# Substitutions in a minibinder against the glycerol operon regulatory protein

Target, the glycerol operon regulatory protein: MATTGTGSAQLTAVPPQPRSPAPTAPASTTTLIGSVQRAVRLLETVAGHDYGAPAKQLARETGLALPTTYHLLRTLVHEGYLRRDKGLFFLGRRQRG

Starting binder: SISEEIEDIAFQMTIVKLLMIGIQYRLQQGNLSPEERAELQRRKRRFERKFDRLKARLAAAAA

Here is the predicted structure of the unmutated complex.
Amino acid sequence: MATTGTGSAQLTAVPPQPRSPAPTAPASTTTLIGSVQRAVRLLETVAGHDYGAPAKQLARETGLALPTTYHLLRTLVHEGYLRRDKGLFFLGRRQRG
Amino acid sequence: SISEEIEDIAFQMTIVKLLMIGIQYRLQQGNLSPEERAELQRRKRRFERKFDRLKARLAAAAA
Repeated sequence: MATTGTGSAQLTAVPPQPRSPAPTAPASTTTLIGSVQRAVRLLETVAGHDYGAPAKQLARETGLALPTTYHLLRTLVHEGYLRRDKGLFFLGRRQRG
Repeated sequence: SISEEIEDIAFQMTIVKLLMIGIQYRLQQGNLSPEERAELQRRKRRFERKFDRLKARLAAAAA
């Protein structure tokens, strides 16, 4: 019941939560997009493995849950930044056939 | 094919270069502990060496 996939319209209406007074640090993390940060971290991590790495290892090294890691890796492969070969992830290249 | 190899190496060099640029930006922000700075500098040097290896492979493939 993807209810009711139309019933999911409320996903876009969640109001932001009030925040505590800022600490003395100048940086606020409220403007950062966490999934972009995690994707960049995964890309860096894969680039450090000359012979490829499986998703479980990448999840462990980045501290990400395995499902999150898999979703981000799949996105990076789809976008061409990574490739997958026999369960290992590598920096990508253009597929030719 | 050699053409595909050259394209693959060039693409990988581009990714590594972008990662080094990102690390350089983080080093310039001025809010890192000495340990964080040393870690990023080590990571940047590692990617510099990888970039040089890829560049050498590209030159050899194009010869």

All structures and effects on binding described here are computed predictions, not laboratory measurements.

## Mutant 1: Val43, Trp47, Arg50

Giving the binder valine in place of Arg43, tryptophan in place of Phe47 and arginine in place of Lys50 is predicted to destabilize the complex. The original residues, on helix 2, meet target Glu44, Ala47 and Asp50, respectively. Valine cannot keep the Glu44 salt bridge, but the mutant has no reliable pose to confirm that explanation.

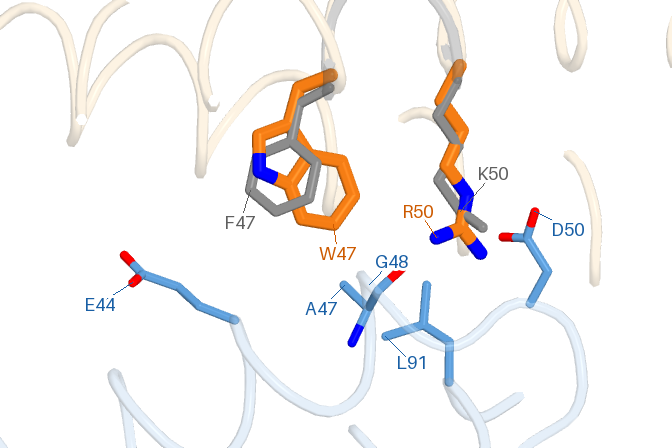
Trp47 and Arg50 overlaid on the earlier pose near target Ala47 and Asp50, with old side chains gray, new ones orange and target residues blue. Here and below, any dashes link polar atoms that lie close in one sampled model; the description keeps to bonds found in a majority of the models.

## Mutant 2: Val4, Asn12, Val15, Glu43

With valine in place of Glu4 and Ile15, asparagine in place of Gln12 and glutamate in place of Arg43, the predicted effect is negative. Placement is uncertain, but salt bridges to target Arg96 and Glu44 lose their binder partners. The shorter side chains at 12 and 15, on helix 1, may also cover target Leu91 less well.

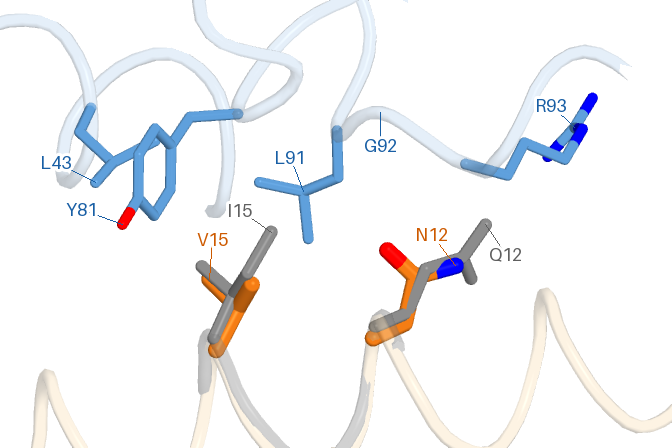
Val15 and Asn12 overlaid near target Leu43, Tyr81 and Leu91.

## Mutant 3: Tyr11, Ser12, Gln53

Tyrosine in place of Phe11, serine in place of Gln12 and glutamine in place of Arg53 are together predicted to destabilize the complex. Phe11 lies against target Gly80 and the Gly92 to Arg94 loop; tyrosine's contacts here are unresolved. Serine may fall short of target Leu91, and neutral glutamine cannot keep the salt bridge to target Asp50.

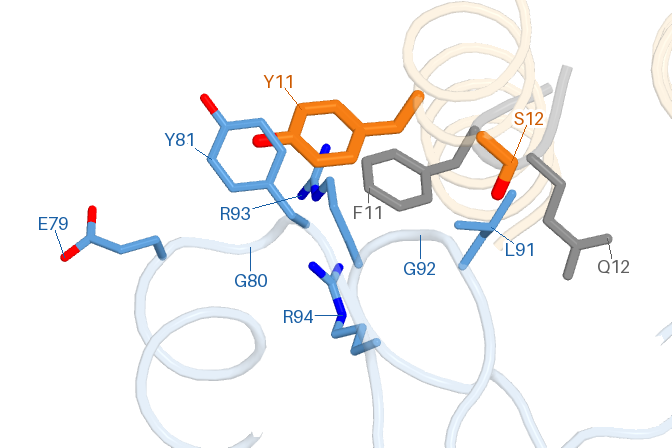
Tyr11 and Ser12 with target Gly80 and Leu91 to Arg94.

## Mutant 4: Tyr8, Tyr11, Ser16

The predicted effect of tyrosine in place of both Asp8 and Phe11, with serine in place of Val16, is negative. Asp8 pairs with target Arg93, while Val16 only grazes target Leu91. No dependable arrangement emerges, though a bulky ring at 8 might fit poorly beside the target loop.

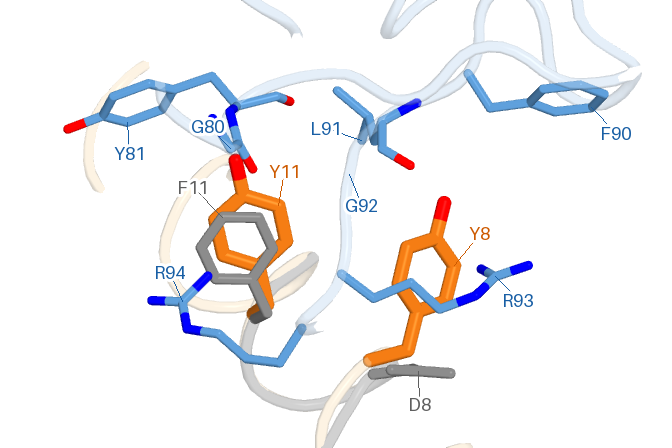
Tyr8 and Tyr11 overlaid near target Gly80, Arg93 and Arg94.

## Mutant 5: Met8, Ser11, Thr26, Thr50

Methionine in place of Asp8, serine in place of Phe11 and threonine in place of Arg26 and Lys50 are predicted to destabilize the complex. They remove an aromatic ring and the charges that pair with target Arg93, Glu44 and Asp50. Any of these losses could explain why the binder finds no clear position.

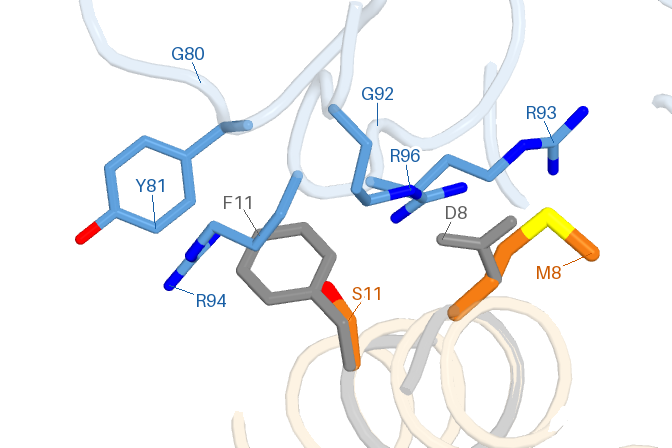
Met8 and Ser11 overlaid near target Gly80 and Arg93.

## Mutant 6: Asn12, Phe43, Tyr47

For asparagine in place of Gln12, phenylalanine in place of Arg43 and tyrosine in place of Phe47, the predicted effect is negative. The old side chains touch target Leu91, Glu44 and Ala47, and the new contacts are uncertain. Losing Arg43's salt bridge is again a plausible cost.

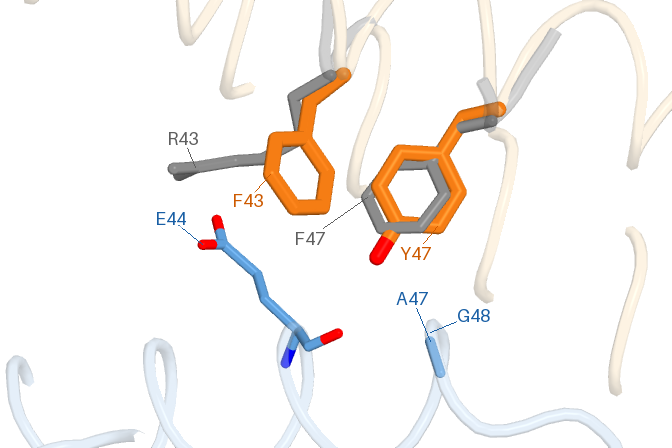
Phe43 and Tyr47 overlaid near target Glu44 and Ala47.

## Mutant 7: Ala4, Glu8, Tyr19, Lys53

Combining alanine in place of Glu4, glutamate in place of Asp8, tyrosine in place of Leu19 and lysine in place of Arg53 is predicted to destabilize the complex. Alanine cannot pair with target Arg96, and tyrosine may crowd Leu19's spot against target Leu43 and Glu44. Without a trustworthy pose, both explanations remain tentative.

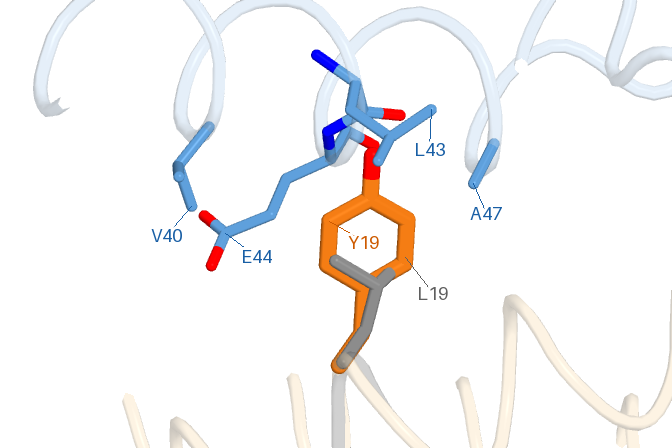
Tyr19 overlaid near target Leu43 and Glu44.

## Mutant 8: Gly11, Trp23

Glycine in place of Phe11 plus tryptophan in place of Ile23 has a negative predicted effect. The binding geometry is unresolved. Glycine removes the ring covering the target loop and may loosen helix 1, while tryptophan adds bulk where isoleucine just brushes target Glu44.

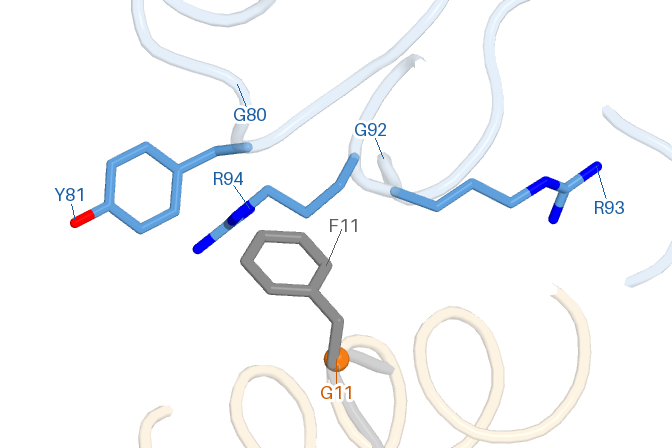
Gly11 overlaid near target Gly80 and Gly92 to Arg94.

## Mutant 9: Asp4, Leu11, His12, Leu47

Aspartate in place of Glu4, histidine in place of Gln12 and leucine in place of Phe11 and Phe47 are predicted to destabilize the complex. The new contacts are unclear, but aspartate may reach target Arg96 less easily, and leucine at 11 may cover target Gly80 and Gly92 less well than a flat ring. The starting binder remains the best design so far.

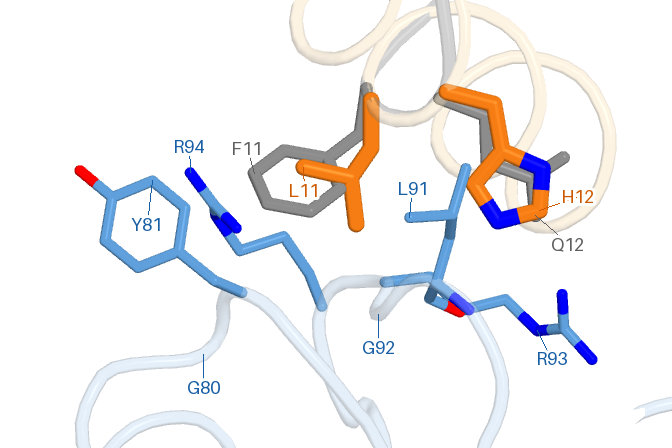
Leu11 and His12 overlaid near target Gly80, Leu91 and Gly92.

## Mutant 10: Tyr11, Gly49

Tyrosine in place of Phe11 with glycine in place of Arg49 is predicted to stabilize the complex greatly, and both carry forward. Tyr11 keeps the packing along target Gly92 to Arg94 and adds a hydrogen bond to the target's Gly80 backbone. Position 49 has no persistent contact before or after.

Binder Asp8 and Gln12 gain hydrogen bonds to the backbone of target Arg94 and Gly92, and binder Glu7 pairs with target Arg96. Meanwhile, Asp8 loses its salt bridge to target Arg93, and binder Ile15 leaves target Tyr81. Tyrosine's hydroxyl is an appealing explanation, but mutants 3 and 4 also have it, so the gain belongs to the pair.

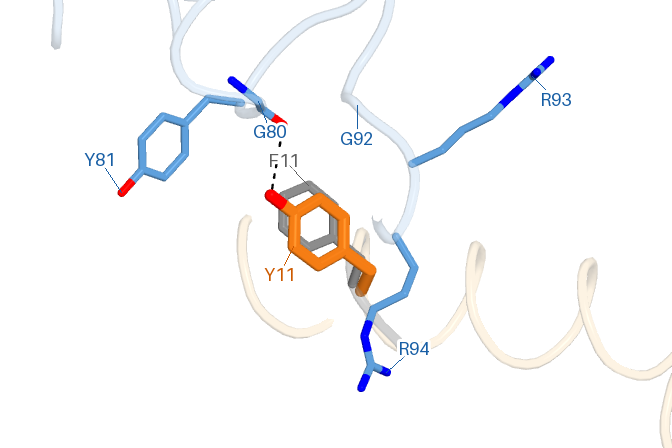
Tyr11 with target Gly80 and Gly92 to Arg94.

## Mutant 11: Leu22, Leu47, Gln48

With leucine in place of Gly22 and Phe47, and glutamine in place of Glu48, the predicted effect is strongly positive, making this the best design so far. Leu22 gains a light touch on target Val40. Leu47 keeps phenylalanine's contact with target Glu44 but not Ala47, and position 48 stays off the interface.

Binder Ile15 and Arg43 gain packing against target Leu43 and Arg41. Binder Arg26 loses both its salt bridge to target Glu44 and its proximity to the like-charged Arg41. Replacing a glycine may also steady helix 1, though no substitution is tested alone.

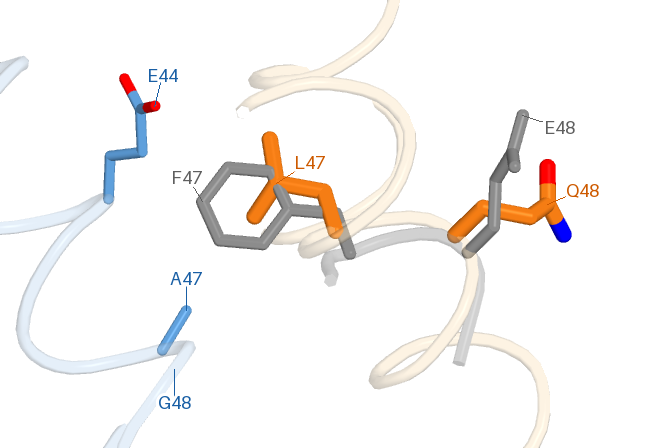
Leu47 and Gln48 with target Glu44, Ala47 and Gly48.

## Mutant 12: Tyr8, Lys19

Tyrosine in place of Asp8 and lysine in place of Leu19 are predicted to destabilize the complex severely. The binder cannot be placed reliably. Tyrosine probably disrupts the hydrogen bond to the target's Arg94 backbone, while lysine brings a charge to a spot facing hydrophobic target Leu43.

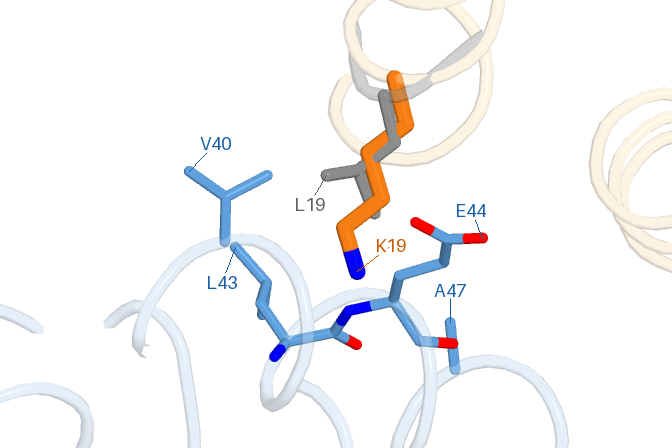
Lys19 overlaid near target Leu43 and Glu44.

## Mutant 13: Ala4, Arg7, Met43

Alanine in place of Glu4, arginine in place of Glu7 and methionine in place of Arg43 have a strongly negative predicted effect. Both glutamates pair with target Arg96, and Arg43 with target Glu44. No convincing pose remains, plausibly because charge pairing suffers at both ends of the interface.

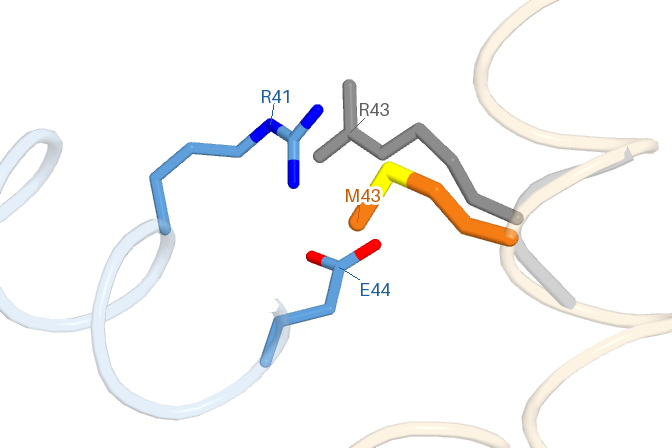
Met43 overlaid near target Arg41 and Glu44.

## Mutant 14: Arg4, Tyr39

Arginine in place of Glu4, alongside tyrosine in place of Glu39, is predicted to destabilize the complex. Arg4 still rests against target Arg96, but a salt bridge and a backbone hydrogen bond give way to likely repulsion. Position 39, on helix 2, loses its faint contact with target Arg41.

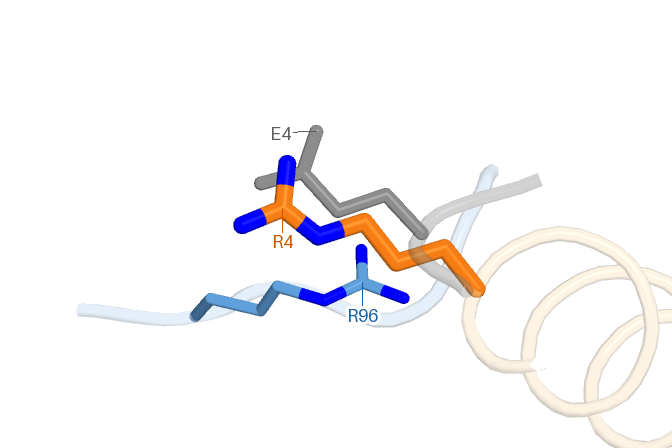
Arg4 with target Arg96.

## Mutant 15: Ala3, Gln26, Asn28, Ile46

For alanine in place of Ser3, glutamine in place of Arg26, asparagine in place of Gln28 and isoleucine in place of Arg46, the predicted effect is positive, and all are kept. The first three, on helix 1, make no lasting target contact in either form. Ile46 only skims target Gly48, where arginine packs more closely. These contacts do not explain the gain.

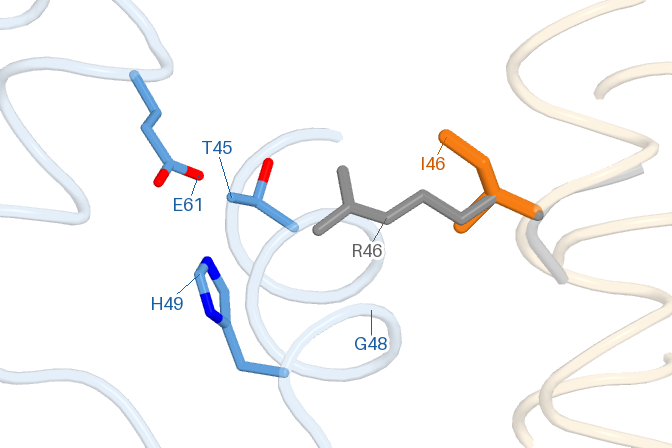
Ile46 with target Thr45, Gly48 and His49.

## Mutant 16: Phe8, Arg11, Asp47

Phenylalanine in place of Asp8, arginine in place of Tyr11 and aspartate in place of Leu47 are predicted to destabilize the complex sharply. The pose is uncertain, but hydrogen bonds to the backbone of target Arg94 and Gly80 are probably lost. Like charges may also clash, Arg11 with the target's loop arginines and Asp47 with target Glu44.

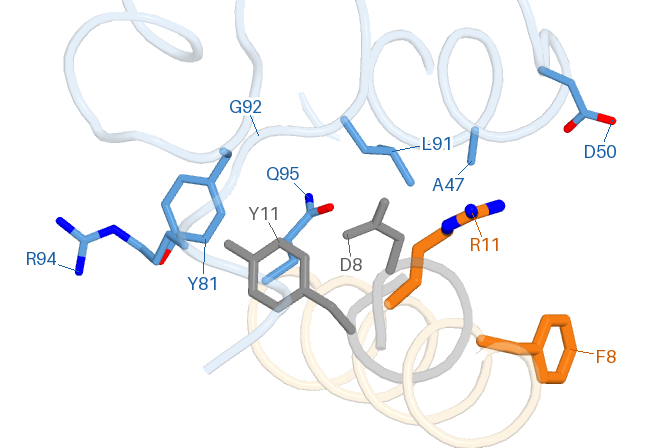
Phe8 and Arg11 with target Tyr81, Leu91 and Arg94.

## What the predictions favor

The best design overall is mutant 15, predicted to form a far more stable complex than the starting binder: SIAEEIEDIAYQMTIVKLLMILIQYQLNQGNLSPEERAELQRRKRILQGKFDRLKARLAAAAA

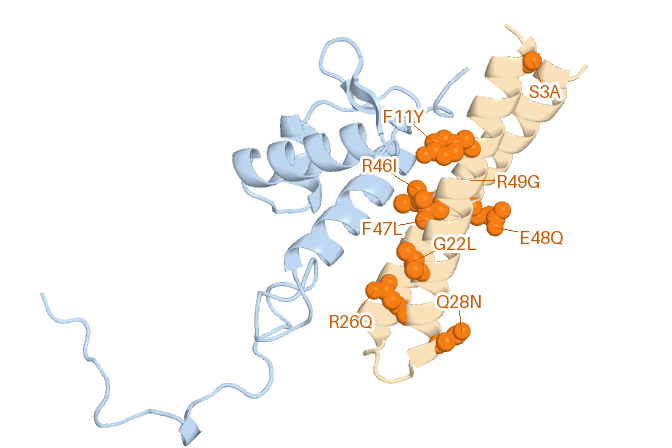
The final complex, with the target pale blue, the binder pale orange and side chains changed from the start as orange spheres.

The final interface is confidently modelled. On binder helix 1, the predictions favor side chains that both pack against the target's loops and hydrogen-bond to their backbone: Asp8 to Arg94, aromatic Tyr11 to Gly80, and Gln12 to Gly92. Aliphatic Ile15 and Leu19 cover target Leu43.

On helix 2, they favor positive charges, with Arg43 facing target Glu44, and Lys50 and Arg53 facing target Asp50. Leu47 adds packing against target Glu44.

Because substitutions always come in groups, what to avoid is inferred: bulky hydrophobic residues at binder position 8, loss of the ring at 11, charge or extra bulk at 19, loss of arginine at 43, and an acid at 47. Positive charges at 4 and 7 also look unfavorable near target Arg96, although neither position holds a steady contact in the final model.